The target is a BolA family transcriptional regulator from a Deltaproteobacteria bacterium.

Target sequence: MITPEEIKETLAKVLPASLIETQDLTGGGDHWQVIIVSPAFEGRGLLEQQRMVNDALKEAMNSERIHALTMKLYTPAQWEKLGS

Starting minibinder: NEEDDVKLKLSDEELSRIFDLFFKAADRLLKKNGVSQSELEEAALEPLGRRGNVAIYRQINRGRNAIYVWRITIRRLPSGRFRVERVILRIYR

A model of the two together, with the target as the first chain:
């Protein structure tokens, strides 16, 4: 079981991000969706972006405090288009 | 045999290497199937279990026109290194 604060703090330590949002998908604290906007994703496809996020959260996944992780990953340019 | 029931223990760095193997295997198979990563919009990862020297994961990549579901089996070799033993990809259009 993990908190949204720990997820955000853990990601922020390794990814420069203008936005990190979290959602507990089941209410159980172990199935999460994250939305991340980061310039570190520029020039990378979704699979590499996913690897970067998985690696950032590896301790929580390894300890099974995160049992399932869904992610929506954007560059700042992609995110700006969605908001306009 | 009690050792057969022991859950595979991974350091965080070993898990990091496993995530790199996931990336490489998935990237290779998408390229083989003519799928651009720009088509993908959402990703998910779910561990399915660890036992003995094996870890199994389900990876889901949702695209505009299809959902790609991977079952990836990782084995720890006697040397201590990991190998992607099996990758099963199912495509739902």
């Amino acid at each position: 079981m993990i908190t949204p604060e720990e997820i955000k703090e853990t990601l922020a330590k390794v990814l420069p991000a203008s936005l990190i949002e979290t959602q507990d998908l089941t209410g159980g604290g172990d199935h999460w969706q994250v939305i991340i906007v980061s310039p570190a994703f520029e020039g990378r496809g979704l699979l590499e972006q996913q690897r970067m996020v998985n690696d950032a959260l590896k301790e929580a996944m390894n300890s099974e405090r995160i049992h399932a992780l869904t992610m929506k990953l954007y560059t700042p340019a992609q995110w700006e288009k969605l908001g306009s | 045999n009690e050792e057969d029931d022991v859950k595979l223990k991974l350091s965080d760095e070993e898990l990091s290497r496993i995530f790199d193997l996931f990336f490489k295997a998935a990237d290779r198979l998408l390229k083989k199937n003519g799928v651009s990563q720009s088509e993908l919009e959402e990703a998910a990862l779910e561990p399915l279990g660890r036992r003995g020297n094996v870890a199994i994961y389900r990876q889901i990549n949702r695209g505009r026109n299809a959902i790609y579901v991977w079952r990836i089996t990782i084995r720890r070799l006697p040397s201590g290194r990991f190998r992607v033993e099996r990758v099963i990809l199912r495509i739902y259009r």

Every structure and binding outcome here comes from computation, and none has been measured.

Round 1 makes F19E, Q37E and A44S in the binder, and predicted engagement of the target falls sharply. No reliable pose emerges. Originally, F19 lies against target N54, D55, K58 and M61, while Q37 hydrogen-bonds to the backbone of target L46 and L47. Putting charges in these partly nonpolar surroundings may be costly, though the substitutions aren't tested separately. The starting sequence remains the working design.

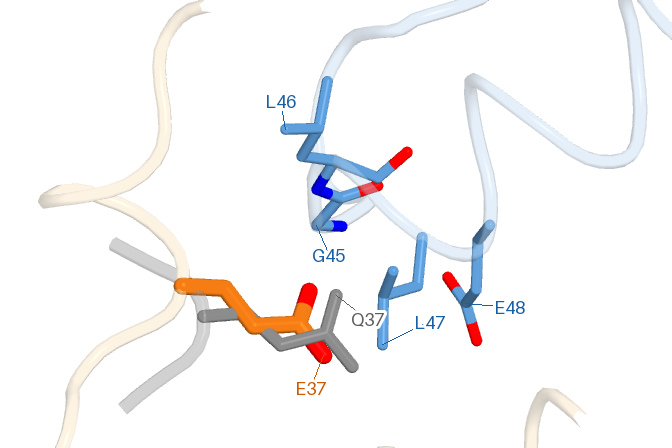
Q37E beside target G45, L46, L47 and E48, with the old side chain gray, the new one orange and target residues blue. These views use one predicted model apiece and draw its polar contacts as dashes; the text counts only contacts that most of the models share.

Round 2 tries F19W, L45F and R50S, which together probably make little difference to binding. W19 still covers target N54, K58 and M61, and F45 keeps the backbone hydrogen bond to target L69. S50 gives up arginine's bond to target N62. Large nonpolar side chains seem acceptable at 19 and 45, but nothing is carried forward.

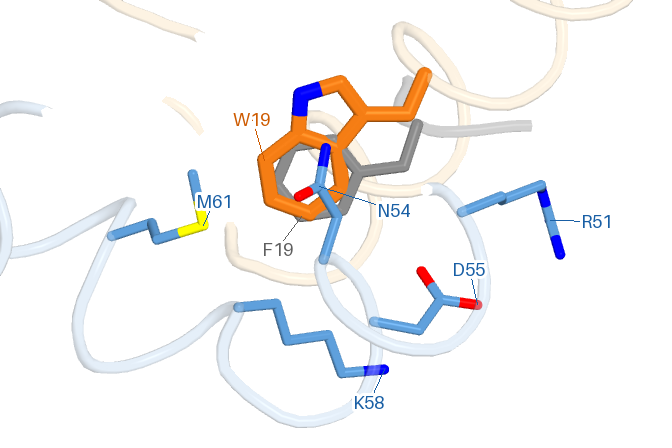
F19W with target R51, N54, D55, K58 and M61.

Round 3 introduces L15E and L30N, and next to the working design the variant is predicted to bind much worse. E15 retains target N62 but loses K58 and M61, and N30 only grazes target L47. Binder A26 and L40 lose L47 too. Stripping away nonpolar cover is a plausible cause, and both leucines stay.

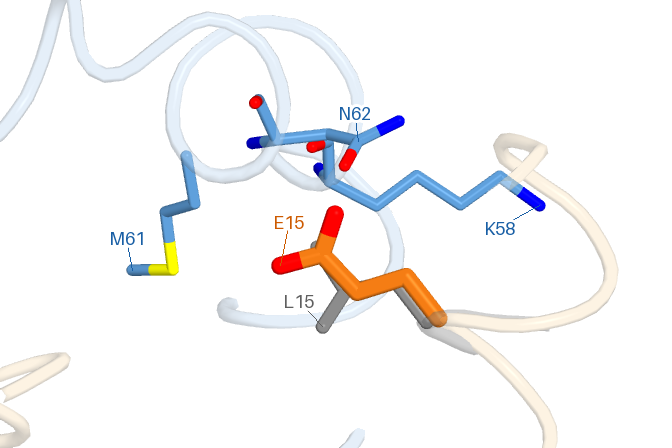
L15E with target K58, M61 and N62.

In round 4, E42D and A43V are expected to leave the binder less able to bind. The shorter D42 loses target T70 and hardly reaches K72. V43 keeps its backbone bond to target M71 but no longer nestles against that residue, and binder A44 loses its bond to target Q50. A branched side chain may sit awkwardly here. The pair is dropped.

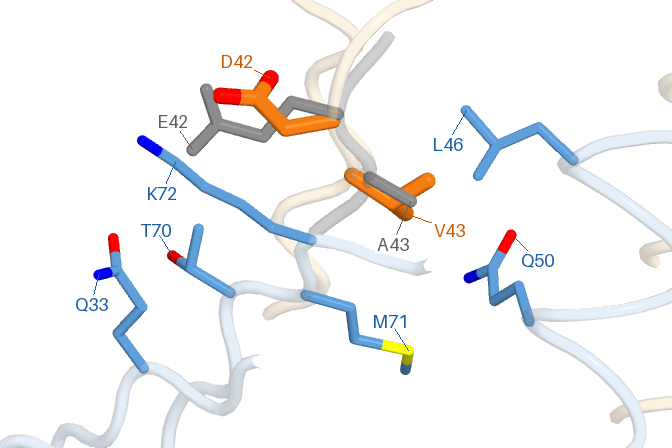
A43V and E42D with target L46, Q50, T70, M71 and K72.

Round 5 combines D5N, F23D and N61F, and modelled engagement intensifies. D23 trades a ring lying on target L47, E48 and R51 for a salt bridge to R51 and a hydrogen bond to Q50. Binder D20 now pairs with R51 as well. F61 makes the opposite trade, giving up a bond to target Q50 to rest on L46 and L47. Residue 5 has no stable contact either way. The likely lesson is to match each patch, with acid by the arginine and a ring by the leucines, though the credit can't be divided. This becomes the working design.

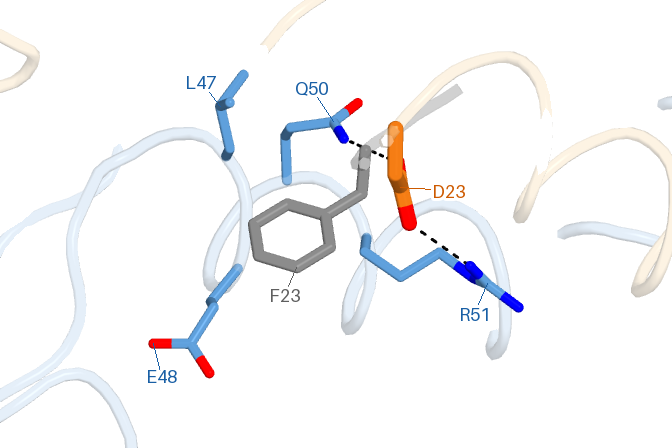
F23D with target L47, E48, Q50 and R51.

Round 6 tests D27Y and R50F, which probably impair binding severely. The variant has no dependable pose. D27 only brushes target L47 beforehand, and R50 hydrogen-bonds to target N62. Since the round 2 variant tolerates losing that bond, poorly accommodated rings seem a likelier explanation. Neither is kept.

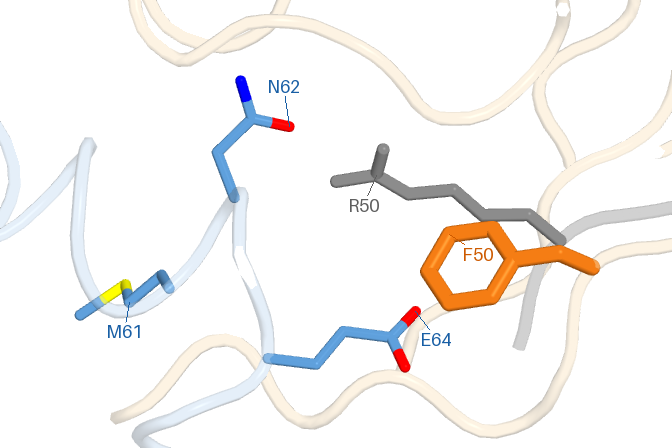
R50F overlaid on the earlier design's pose, near target M61, N62 and E64.

Round 7 brings K7R and D20Q, and the variant is predicted to bind about as well as the working design. R7 preserves the salt bridge to target E64, while Q20 gives up the one to target R51. Binder D23 still pairs with R51, which may make a second acid dispensable. The working design stands.

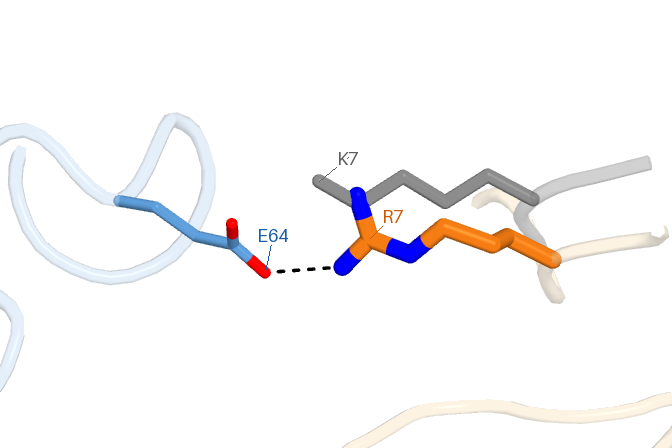
K7R with target E64.

In round 8, S11T and E42P are expected to weaken the binder's hold. T11 loses a marginal contact with target N62. P42 touches target L46 and Q50 and makes a backbone bond to M71, but sacrifices glutamate's salt bridge to K72. As in round 4, a variant lacking the long acid fares worse, which suggests that reaching K72 matters. Both are discarded.

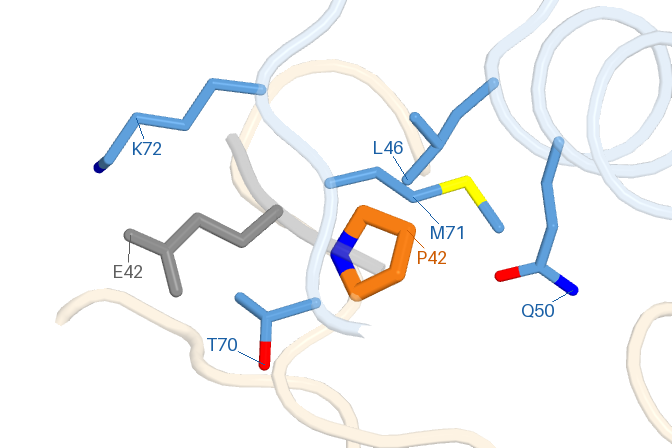
E42P with target L46, Q50, T70, M71 and K72.

Round 9 makes A43D, Q59S and F61Y, and computed engagement drops steeply. No trustworthy pose is found. In the working design, A43 tucks against target L46, Q50 and M71, F61 covers L46 and L47, and Q59 scarcely reaches Q50. A carboxylate or hydroxyl beside those leucines could be hard to satisfy, so that is a reasonable suspect. The set is rejected.

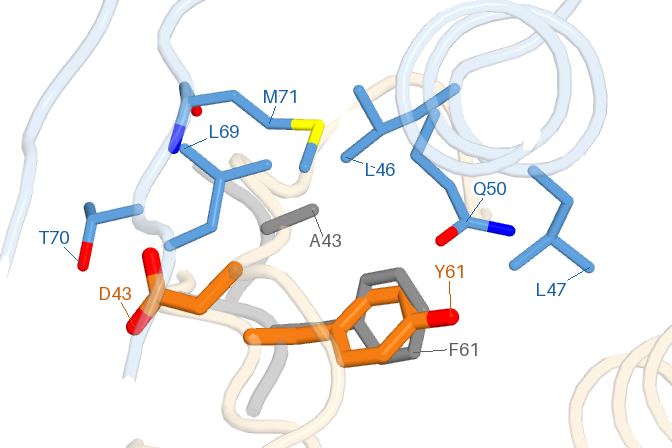
A43D and F61Y overlaid on the earlier design's pose, near target L46, L47, Q50 and M71.

Round 10 tries A43R, E46D and Q59G, which probably harm binding greatly. R43 keeps the backbone bond to target M71 but, like valine, loses the packing against it. D46 still touches target A68, and G59 has no lasting contact. Each replacement for A43 has come in a poorer variant, hinting at limited room, although glycine could also destabilize the binder's second strand. None is adopted.

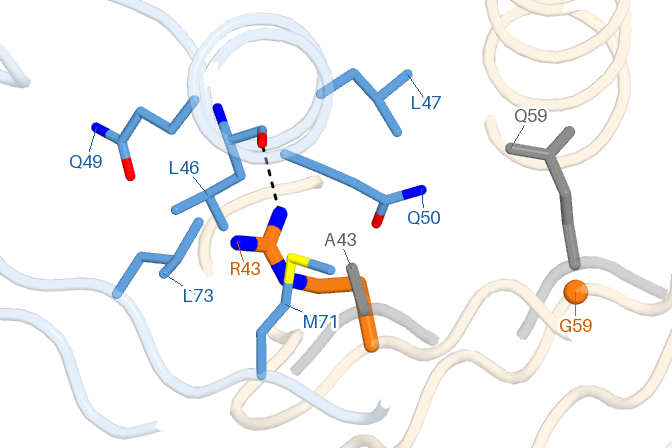
A43R and Q59G with target L46, L47, Q50 and M71.

Round 11 pairs L15S with L40K, and the variant is predicted to bind far worse than the working design. It yields no convincing pose. L15 normally lies against target K58 and N62, and L40 against target L46. As in round 3, polar replacements presumably fail to supply the packing these leucines provide, so the leucines remain.

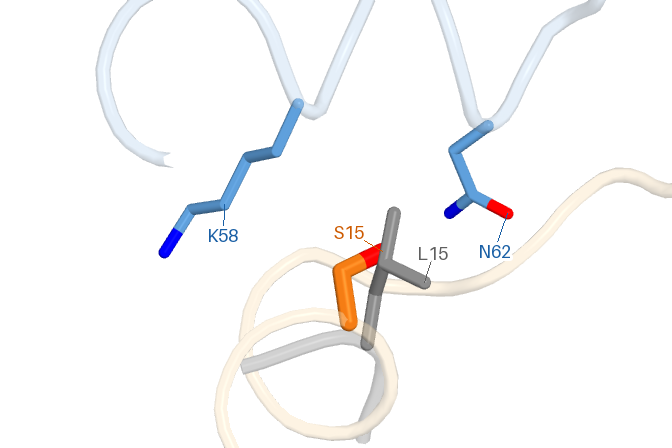
L15S overlaid on the earlier design's pose, near target K58 and N62.

In round 12, P47F and G49L are expected to leave the binder better able to bind. P47 merely rests on target H67, whereas F47 forms a backbone hydrogen bond with it and lays its ring on target M61. Proline has no backbone NH, so replacing it plausibly extends the strand pairing. L49 makes no stable contact, but nearby binder R50 gains a salt bridge to target E64 and a bond to the M61 backbone. Both substitutions enter the working design.

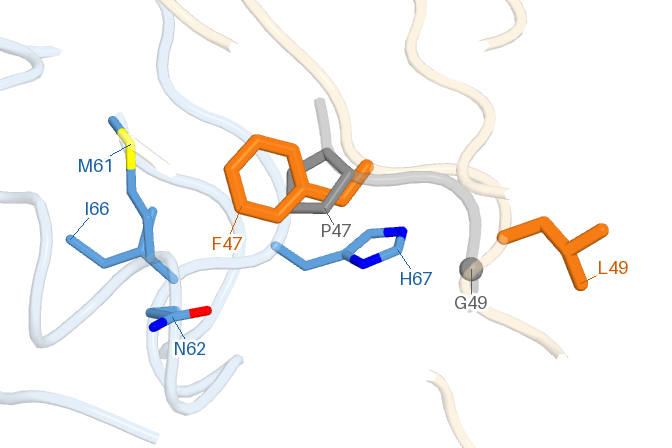
P47F and G49L with target M61, N62, I66 and H67.

Round 13 introduces F19I and A26I, and predicted engagement wanes dramatically. I19 holds on to target R51 but loses N54 and K58, while I26 still touches target L47. Set beside the tolerated tryptophan, this suggests that position 19 needs the breadth of an aromatic ring, though crowding at 26 may contribute. The working design is unchanged.

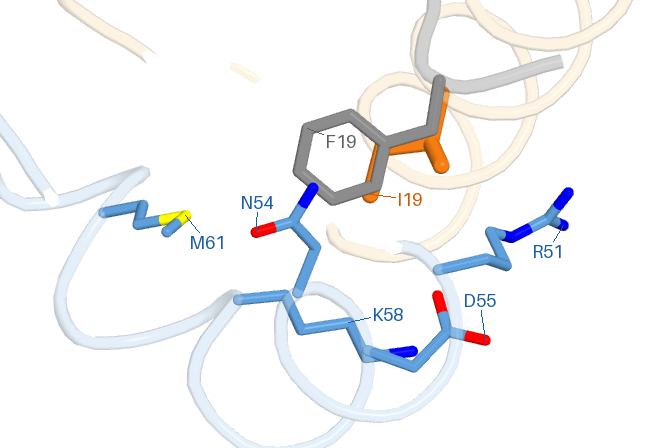
F19I with target R51, N54, D55, K58 and M61.

Round 14 combines D12L, L15M and F61N, which probably impair binding badly. The pose shifts. L12 touches target K58 and E59 but cannot make aspartate's hydrogen bond to N62, and M15 loses K58. N61 returns to bonding with target Q50, leaving behind L46 and L47. Any of these losses could matter, and all three substitutions are dropped.

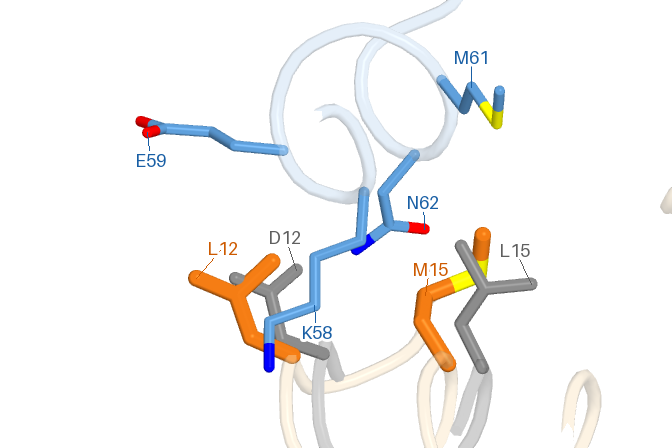
D12L and L15M with target K58, E59, M61 and N62.

Round 15 tests F22L and A44S, and the variant is predicted to bind better than the working design. S44 keeps alanine's contact with target T70 and adds a hydrogen bond to it, a natural match between small hydroxyl side chains. Residue 22 has no stable target contact before or after, so any effect there is likely indirect. A44S also appears in round 1, which points to the glutamates as that variant's problem. F22L and A44S are carried forward.

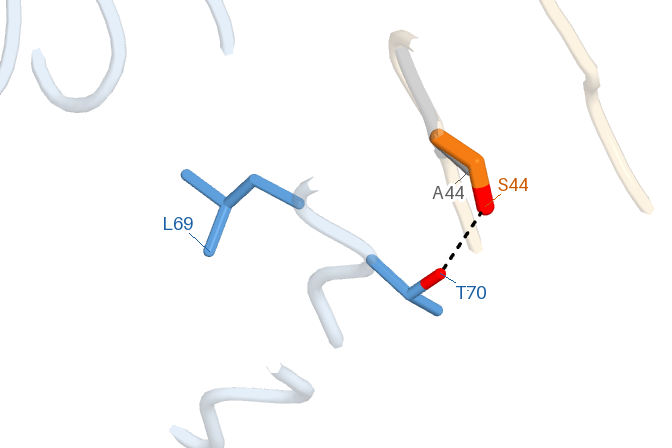
A44S with target L69 and T70.

In round 16, K7R and S16N are expected to leave the binder about as able to bind. R7 again pairs with target E64, and N16 keeps the hydrogen bond to target K58 while losing a backbone bond to R51. Both preserve the original chemistry, which may explain the tolerance. Neither is retained.

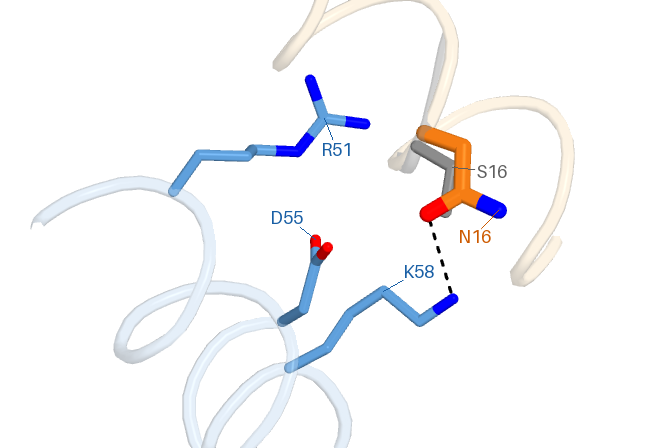
S16N with target R51, D55 and K58.

Round 17 makes L10I and A26V, and modelled engagement is essentially unchanged. Residue 10 bonds to target N62 through its backbone, which isoleucine can do equally well. V26 still touches target L47, although binder L30 and Q37 no longer pack against it. The working design stays as it is.

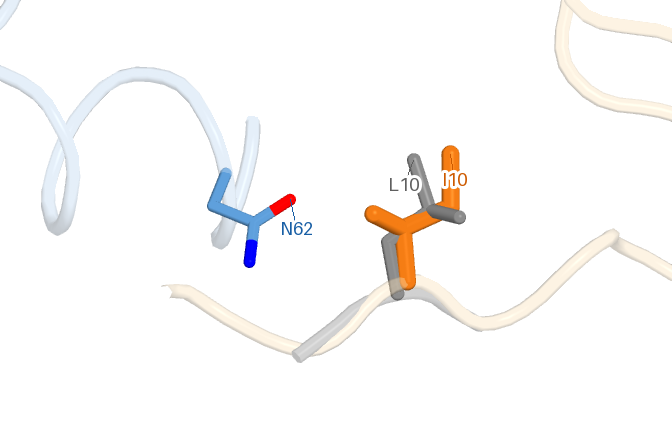
L10I with target N62.

The best design is the one from round 15, carrying D5N, F22L, F23D, A44S, P47F, G49L and N61F. It is predicted to bind far better than the start, with a confidently modelled interface.

Final sequence: NEEDNVKLKLSDEELSRIFDLLDKAADRLLKKNGVSQSELEEASLEFLLRRGNVAIYRQIFRGRNAIYVWRITIRRLPSGRFRVERVILRIYR

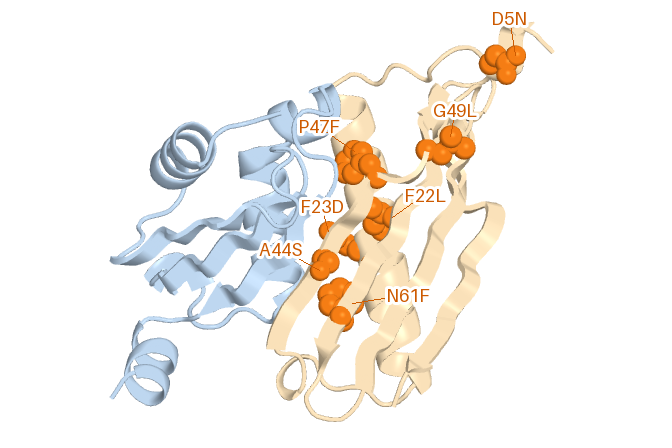
The final complex, with the target pale blue, the binder pale orange and side chains that differ from the start as orange spheres.

The predictions favor a binder strand that pairs through its backbone with target M71, L69 and H67. Along it, they prefer glutamate at binder 42 to reach target K72, alanine at 43, serine at 44 facing target T70, and phenylalanine over proline at 47, against target M61. Target L46 and L47 appear to want nonpolar cover from binder L30, L40 and F61, with Q37 bonding to their backbone.

On the binder's helix, the favored pattern is leucine at 15 and an aromatic at 19 against target K58, aspartate at 23 for target R51, and aspartate at 12 for target N62. Positions 7, 10, 16 and 20 look more forgiving. Since every round changes several residues, these assignments are inferences. The predictions argue against polar replacements for the interface leucines, anything larger than alanine at 43, losing the ring at 19 or 61, and adding rings at 27 and 50 together.